Client: What surface of the target does this nanobody cover?

Consultant: The target is the gamma subunit of mitochondrial ATP synthase (ATPC) from Arabidopsis thaliana. The surface centres on a strand, a neighbouring helix and the loop after that helix, with a mix of hydrophobic, polar and charged side chains. Every structure and binding effect here is computed, not measured.

Client: Here is the target sequence: ISTQVVRNRMKSVKNIQKITKAMKMVAASKLRAVQGRAENSRGLWQPFTALLGDNPSIDVKKSVVVTLSSDKGLCGGINSTVVKVSRALYKLNAGPEKEVQFVIVGEKAKAIMFRDSKNDIVLSVTELNKNPLNYAQVSVLADDILKNVEFDALRIVYNKFHSVVAFLPTVSTVLSPEIIEKESEIGGKLGELDSYEIEGGETKGEILQNLAEFQFSCVMFNAVLENACSEMGARMSAMDSSSRNAGEMLDRLTLTYNRTRQASITTELIEIISGASALEAAK

And here is the starting nanobody: EVQLVESGGGVVQPGRSLRLSCAASGFTFSDYAMHWVRQAPGKGLEWIGNIYYSGSTFYNPSLKSLVTISRDDSTNTLYLQMNSLRAEDTAIYYCARLPKYYSWSGTRLSFDYWGKGTLVTVSS

Modelled complex:
Amino acid sequence: ISTQVVRNRMKSVKNIQKITKAMKMVAASKLRAVQGRAENSRGLWQPFTALLGDNPSIDVKKSVVVTLSSDKGLCGGINSTVVKVSRALYKLNAGPEKEVQFVIVGEKAKAIMFRDSKNDIVLSVTELNKNPLNYAQVSVLADDILKNVEFDALRIVYNKFHSVVAFLPTVSTVLSPEIIEKESEIGGKLGELDSYEIEGGETKGEILQNLAEFQFSCVMFNAVLENACSEMGARMSAMDSSSRNAGEMLDRLTLTYNRTRQASITTELIEIISGASALEAAK
Amino acid sequence: EVQLVESGGGVVQPGRSLRLSCAASGFTFSDYAMHWVRQAPGKGLEWIGNIYYSGSTFYNPSLKSLVTISRDDSTNTLYLQMNSLRAEDTAIYYCARLPKYYSWSGTRLSFDYWGKGTLVTVSS
Repeated sequence: ISTQVVRNRMKSVKNIQKITKAMKMVAASKLRAVQGRAENSRGLWQPFTALLGDNPSIDVKKSVVVTLSSDKGLCGGINSTVVKVSRALYKLNAGPEKEVQFVIVGEKAKAIMFRDSKNDIVLSVTELNKNPLNYAQVSVLADDILKNVEFDALRIVYNKFHSVVAFLPTVSTVLSPEIIEKESEIGGKLGELDSYEIEGGETKGEILQNLAEFQFSCVMFNAVLENACSEMGARMSAMDSSSRNAGEMLDRLTLTYNRTRQASITTELIEIISGASALEAAK
Repeated sequence: EVQLVESGGGVVQPGRSLRLSCAASGFTFSDYAMHWVRQAPGKGLEWIGNIYYSGSTFYNPSLKSLVTISRDDSTNTLYLQMNSLRAEDTAIYYCARLPKYYSWSGTRLSFDYWGKGTLVTVSS
């Protein structure tokens, strides 16, 4: 190994270290911008889920799995985790006279699932986070899903943000108005709604539809924000690890450089001495 | 280039059935969701239903019992079977391609390619 080869490797590793440190700082900035919003949005849908029900084990004929992933990589296991959970949900809910379809958000889950689940993917959306995330934008996406996908249960798979070193794979289930109404006849919490006067001539069915649509929009908004936070946290961790590994490699290459340089100097000295003496060539 | 060509329209008596075809070319048909949309004279567009490459179908609830959408990926052909036709079914019928993979722009999902349409007239 020549001194120049080692030096070139050191330069490459140093550049990688600089790039990963910069990527870590960008991810940290993006995380700060969205973290509070994700945490605050957790409360938006919980009262509606308590009212309308959230039964991830409910046996339905048509399940739709909404898989949230990132558009960019280098974020640890964020994307592979949601794919694994989505595939597990497929196995649990697919069968004779049972249908499972996928809606995929984000390039990374699409790329993975295209290999073996292509025929079950009914919709795939990328670049959701290219624009600033807000409720209005996510609610338009949620409405497009509701209008293009028929379901009994939607299961939203995402990574709930806990910290920069921890994310929790999470499934949030939203039931169709028809399933909610059927469950309320068995004595669900929806019976509390019957004790209130319904204004404006709306039927119970119309009210359930509006509540279910709002619930889905709120759950989607929180899930998208949570997954964005988890992505940024995982990217920070991945970039920190890559930068540390680059630093360790640079340290090892520095030792190799010094050893190679010393060996080169020693060889030159032996050649000079050998040539000058002509009697004691050490070769 | 992407092309969608509808056929099978014409004059048909009320109560009869009719099958429309849409020949697709210029893209990998098996990768795309396909839709049927119609426009009655003097009215706006009415979505009939779709079929994803997975075989999953979704229909306009008001038409669900009257129509069936199917596809043949080996011939790149989309089909619309209509039964018990009525005068209000008189319309230009279009096939349309939904982008299966799209970049979010903050606006509603829309079709990227349409056929020229085929006229169905239901009259005695």

Numbering runs sequentially along each chain, with no antibody scheme. What does P to S at position 99, in the binder's CDR3, do?

Consultant: The mutant ranks just as poorly as the start. Neither can be placed reliably on the target, so there are no contacts to compare, and the starting design stays.

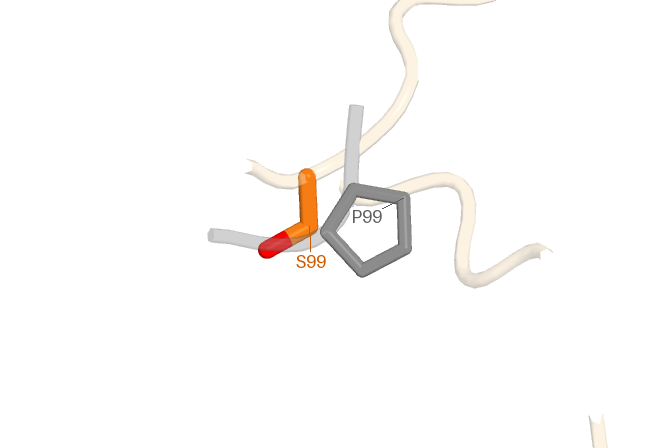
P to S at position 99, with the old side chain gray and the new one orange; target residues, blue in close-ups, are too distant to appear. Throughout, dashed lines are the polar contacts of just the one model drawn; only those that persist from model to model count as bonds in the text.

Client: And A to W at position 33, in CDR1?

Consultant: That ranks better and becomes the best design so far. Tryptophan offers much more surface to bury, but the binder's placement is still uncertain, so no contact explains the gain.

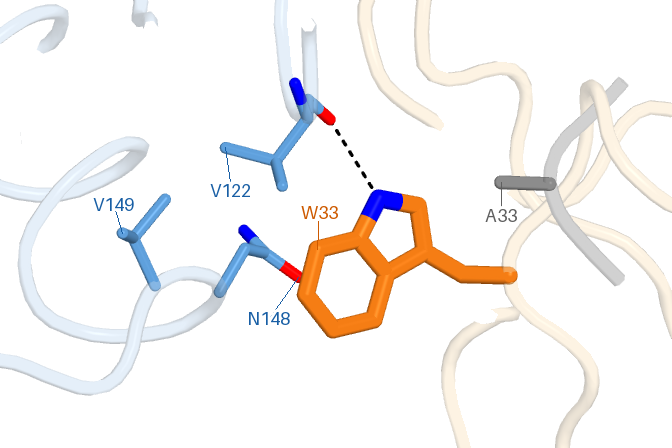
A to W at position 33, with target V122, N148 and V149.

Client: What about W to A at position 33 with P to G at position 99?

Consultant: It ranks worse, so W33 stays. With neither design settled on the target, the cost could come from losing tryptophan, from glycine loosening CDR3, or both.

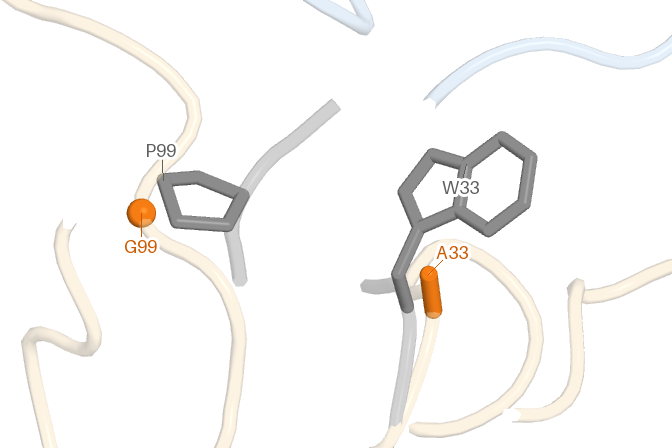
W to A at position 33 and P to G at position 99, with the old binder overlaid on the new pose and no target residue in range.

Client: Suppose W to A at position 33 comes with N to Y at position 50, in CDR2.

Consultant: This is a predicted gain, and both swaps carry forward. The binder now has a defined placement, with its Y50 grazing target K147, N148, V149 and E150, while its A33 makes no consistent contact. Y50 is the only difference from the start, so it seems to help locate the binder, though such light contacts hardly explain how.

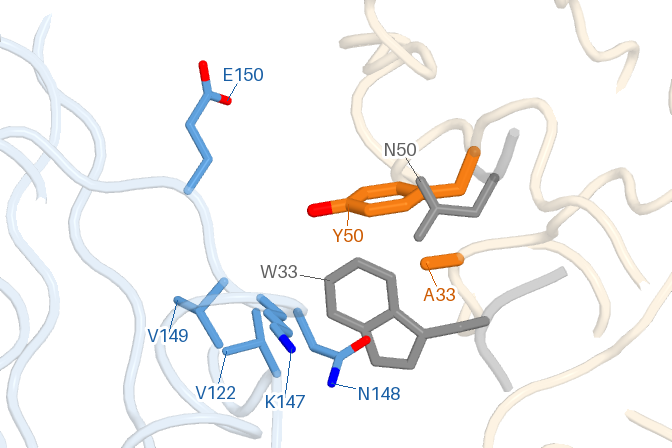
W to A at position 33 and N to Y at position 50, with target V122 and K147 through E150.

Client: How about Y to N at position 50, T to S at position 107 and L to I at position 109?

Consultant: That mutant is far less likely to bind, by the model, and is dropped. Beforehand, binder L109 rests against target D144 and hydrogen-bonds to it through its own backbone, while binder T107 brushes target V140 and D144. Afterwards there is no dependable placement. Losing Y50 is a plausible cause, but the CDR3 swaps may contribute.

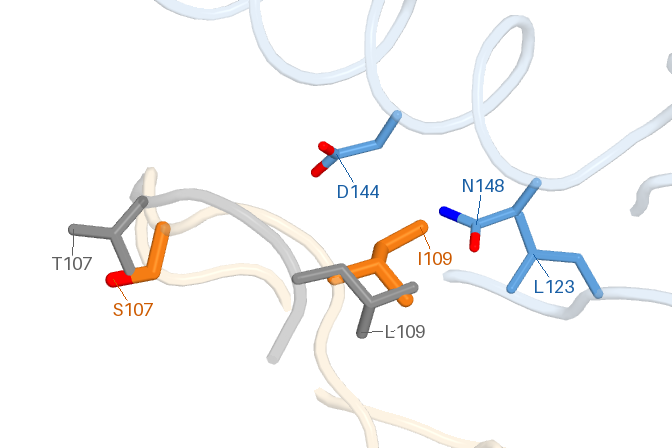
L to I at position 109 and T to S at position 107, with target L123, D144 and N148.

Client: Take A to S at position 33, Y to N at position 50 and L to Y at position 98.

Consultant: Together they rank better, giving a new best design so far. In CDR3, L98 lies against only target N148, whereas Y98 also reaches target L123 and D144. Binder S33 now skims N148, and binder N50 hydrogen-bonds to the backbone of target K147.

Elsewhere, binder H35 gains a hydrogen bond to N148, framework W47 meets K147, and binder Y52 moves its hydrogen bond from the target backbone at E150 to L146. Binder K100 loses a bond to target I121, and binder R108 its packing against target D143. The ring at 98 may help by bridging strand and helix, but it isn't isolated here.

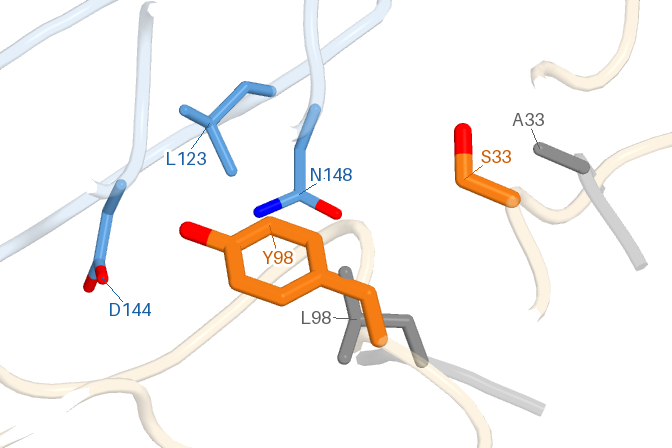
L to Y at position 98 and A to S at position 33, with target L123, D144 and N148.

Client: What happens with Y to D at position 98 alone?

Consultant: A large predicted loss, so Y98 stays. The ring spanning target L123, D144 and N148 is gone, and the binder no longer docks convincingly. Aspartate is probably too short for that space, and its charge would suit neither hydrophobic L123 nor acidic D144.

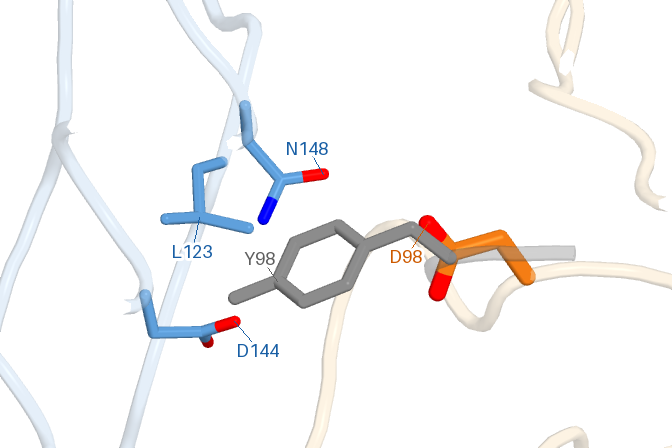
Y to D at position 98, with target L123, D144 and N148.

Client: And S to A at position 33, Y to L at position 98 and T to P at position 107?

Consultant: The mutant ranks far worse and is set aside. Its placement becomes uncertain. Binder S33 and T107 have only glancing contacts to lose, with target N148 and V140, so the missing ring is a natural suspect, although proline could also distort CDR3.

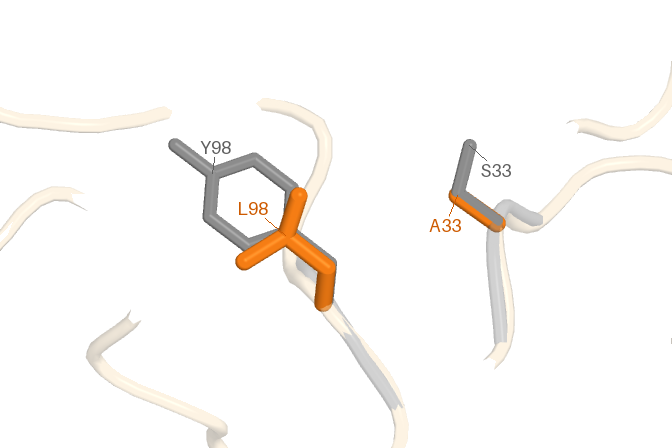
Y to L at position 98 and S to A at position 33, with the old binder overlaid on the new pose and no target residue in range.

Client: What of S to A at position 33, Y to V at position 98 and P to T at position 99?

Consultant: It is predicted to bind far more weakly, and nothing carries forward. No reliable arrangement remains. Valine probably cannot span target L123, D144 and N148 as tyrosine does, but the binder also gives up S33 and P99, which lightly touch N148 and L123, so the blame can't be assigned.

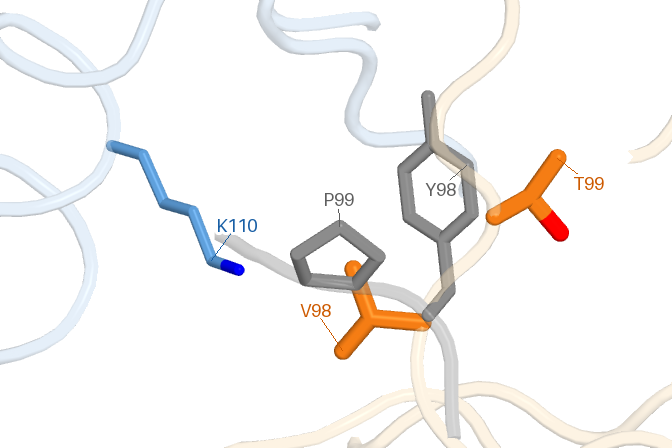
Y to V at position 98 and P to T at position 99, with the old binder overlaid on the new pose, near target K110.

Client: How does Y to F at position 98 fare?

Consultant: It is predicted to be helpful, and F98 joins the best design so far. Phenylalanine keeps the contacts with target L123, D144 and N148, while binder S33 and H35 now nestle against target N148 and K147, respectively. The hydroxyl is evidently dispensable, and removing it may let the neighbours sit closer.

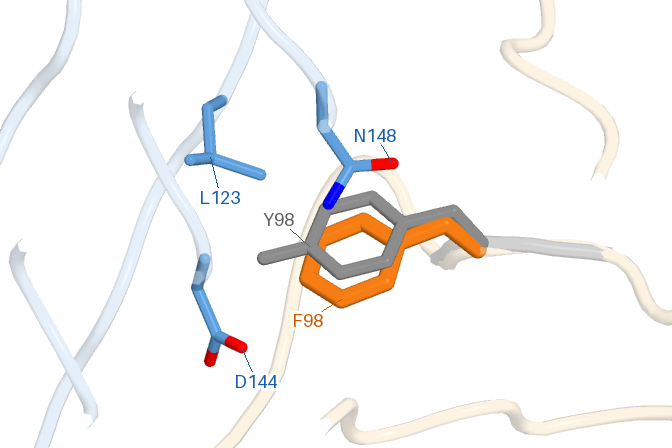
Y to F at position 98, with target L123, D144 and N148.

Client: Consider S to A at position 33, Y to H at position 53 and F to L at position 98.

Consultant: That ranks far worse and isn't kept. Before the swaps, binder S33 hydrogen-bonds to target N148, and Y53 in CDR2 bonds to target Q101 and leans on it and V122. With these and the F98 ring replaced, the binder finds no clear seat. The result fits a need for an aromatic at 98 without proving it.

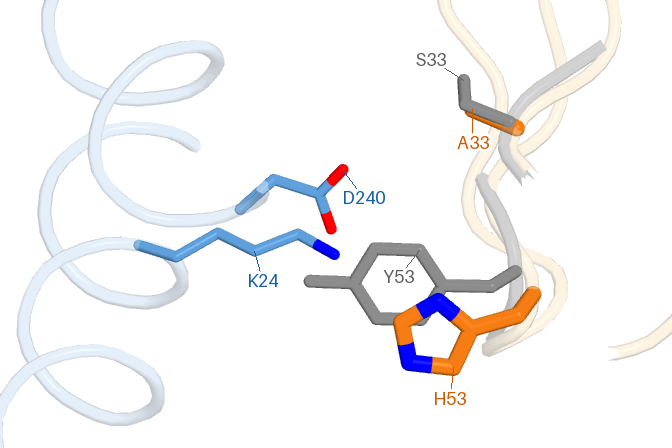
Y to H at position 53 and S to A at position 33, with the old binder overlaid on the new pose, near target K24 and D240.

Client: What about F to K at position 58, Y to N at position 101 and W to V at position 104?

Consultant: The set is predicted to be harmless, ranking about the same, so the best design so far stands. Binder F58 packing against target K147, and Y101 against target F114 and S124, give way to faint contacts. Binder W104 covers target V125, L128, Q137, V140 and L141; V104 covers just E127 and L128, but keeps the backbone bond to target T126.

Packing by binder S33, H35 and W47 also goes. New contacts may compensate, including hydrogen bonds from binder Y53 and S103 to target E150 and E127.

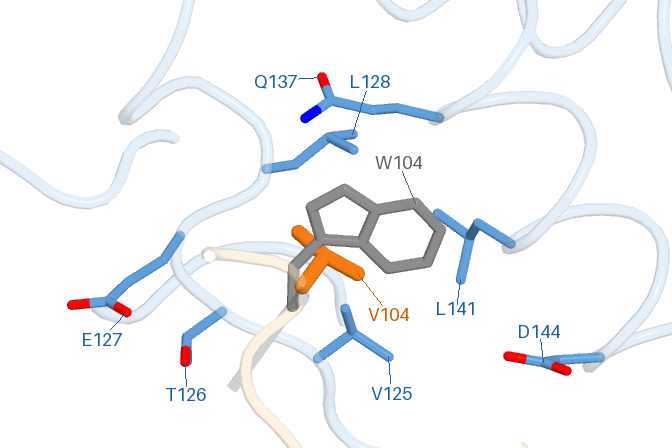
W to V at position 104, with target V125 through L128, Q137, L141 and D144.

Client: And S to T at position 33, Y to H at position 53 and S to P at position 110?

Consultant: This mutant is predicted to bind far more tightly, and all three swaps carry forward. Binder T33 still sits against target N148 and now hydrogen-bonds to its backbone. Binder H53 bonds to target K62, replacing tyrosine's contacts with Q101 and V122. Binder P110, like serine, only grazes target D144, but nearby R108 and L109 gain packing against target D143 and D144, while binder Y102 loses its bond to D144. Proline may steady that stretch of CDR3, though no single swap can take the credit.

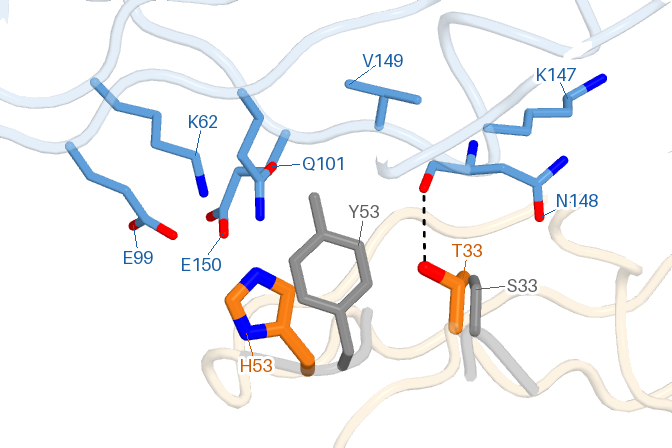
Y to H at position 53 and S to T at position 33, with target K62, E99, Q101 and K147 through E150.

Client: What does L to E at position 109 do?

Consultant: It is predicted to be harmful, so L109 stays. Leucine lies against target D144 and K147, with its backbone bonded to D144, whereas glutamate holds no lasting contact. Binder R108 also loses its salt bridge to target D143 and its packing there and at V140, although binder Y102 regains its D144 bond. An acid probably fits poorly beside this acidic stretch of helix.

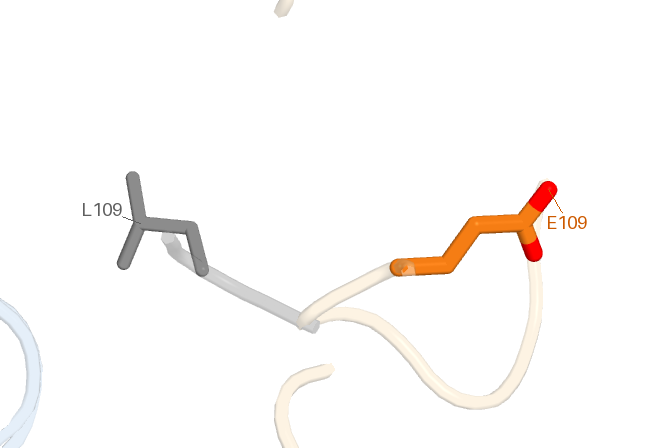
L to E at position 109, with the old binder overlaid on the new pose and no target residue in range.

Client: Suppose L to E at position 109 comes with H to Y at position 53 and P to S at position 110.

Consultant: The mutant ranks worse and is dropped. Binder Y53 trades target K62 for Q101, binder S110 still only skims target D144, and binder E109 again has no stable partner. Binder R108 loses its packing against target D143, echoing the glutamate swap alone.

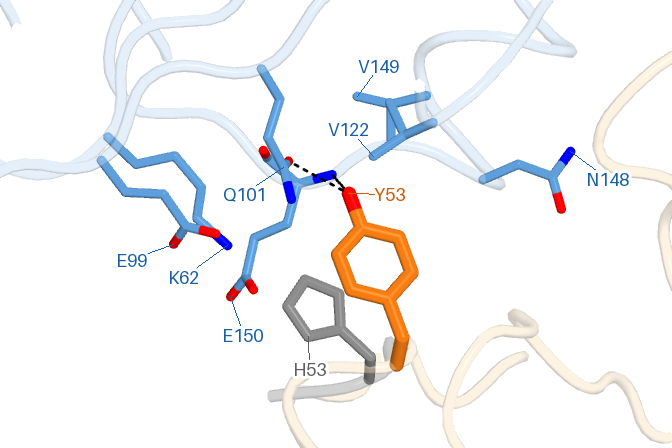
H to Y at position 53, with target residues including K62, Q101 and V122.

Client: How about S to R at position 56, L to E at position 109 and P to S at position 110?

Consultant: A predicted loss, leaving the best design so far unchanged. Here binder E109 forms a salt bridge with target K147, but sits near the like charge of target D143. In CDR2, S56 hydrogen-bonds to target E150, while R56 merely brushes E150 and Q209. Binder S110 has no regular contact, and H35, Y52 and R108 each lose some packing. The new salt bridge apparently can't repay all that.

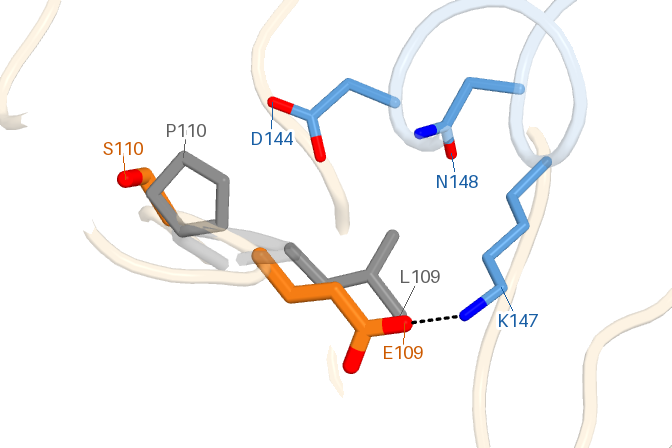
L to E at position 109 and P to S at position 110, with target D144, K147 and N148.

Client: What about H to Y at position 53, F to I at position 98 and P to S at position 110?

Consultant: By the model it is much less likely to bind, so it isn't kept. Binder I98 retains target N148 but loses L123 and D144. Binder Y53 returns to target Q101, S110 loses its light touch, and binder R108 and L109 lose packing against target D143 and K147. The swaps at 53 and 110 also appear in a milder loss, which points toward isoleucine without isolating it.

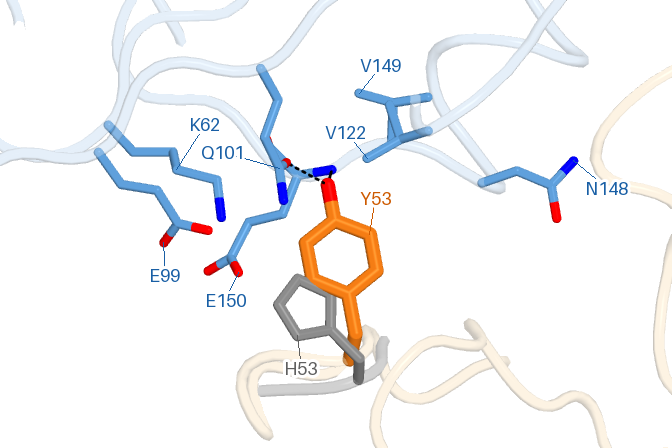
H to Y at position 53, with target K62, E99, Q101, V122 and N148 through E150.

Client: And Y to T at position 102?

Consultant: That ranks far worse, so Y102 stays. This CDR3 tyrosine lies over target L123 and V125 while its backbone pairs with that of target S124 and T126. With threonine, the binder has no trustworthy placement. Threonine could make the same backbone bonds, so the ring's packing probably holds the pairing in place.

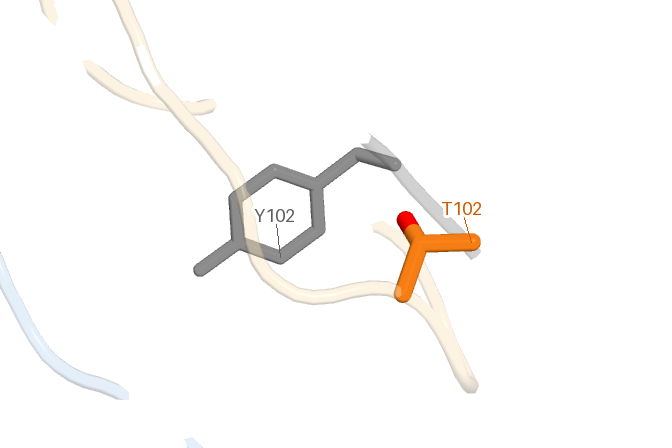
Y to T at position 102, with the old binder overlaid on the new pose and no target residue in range.

Client: Which design is best overall?

Consultant: The one carrying T33, H53, F98 and P110. It ranks far better than the start, and its interface is predicted with confidence. Its sequence is: EVQLVESGGGVVQPGRSLRLSCAASGFTFSDYTMHWVRQAPGKGLEWIGNIYHSGSTFYNPSLKSLVTISRDDSTNTLYLQMNSLRAEDTAIYYCARFPKYYSWSGTRLPFDYWGKGTLVTVSS

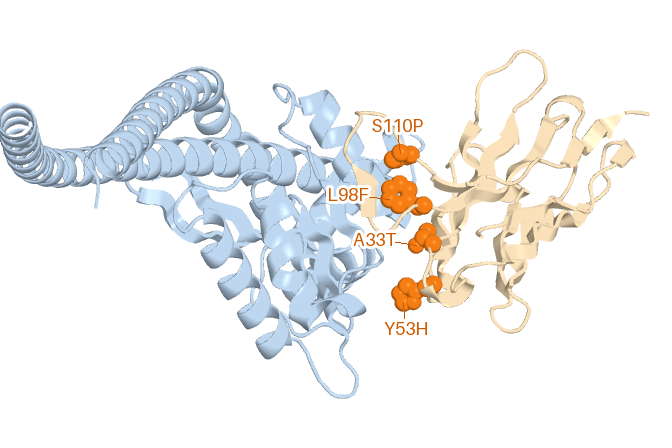
The whole final complex, with the target pale blue, the binder pale orange and side chains that differ from the start as orange spheres.

Client: So what does this target want from a binder?

Consultant: The predictions favor aromatic rings at binder positions 98 and 102: phenylalanine bridging target L123, D144 and N148, and tyrosine covering target L123 and V125. They favor a CDR3 backbone paired with target S124 and T126, and leucine at 109 against the helix, beside R108 and its salt bridge to target D143.

Around target K147 through E150, they favor hydrogen bonds from binder T33, H35, N50, Y52, S54 and S56. T33, H53 and P110 are supported as a group, while the large side chains at 58, 101 and 104 appear replaceable, at least together. The predictions argue against aspartate at 98, threonine at 102 and glutamate at 109, even when it reaches target K147. Aliphatic residues at 98 also look best avoided, though that evidence comes only from combined swaps.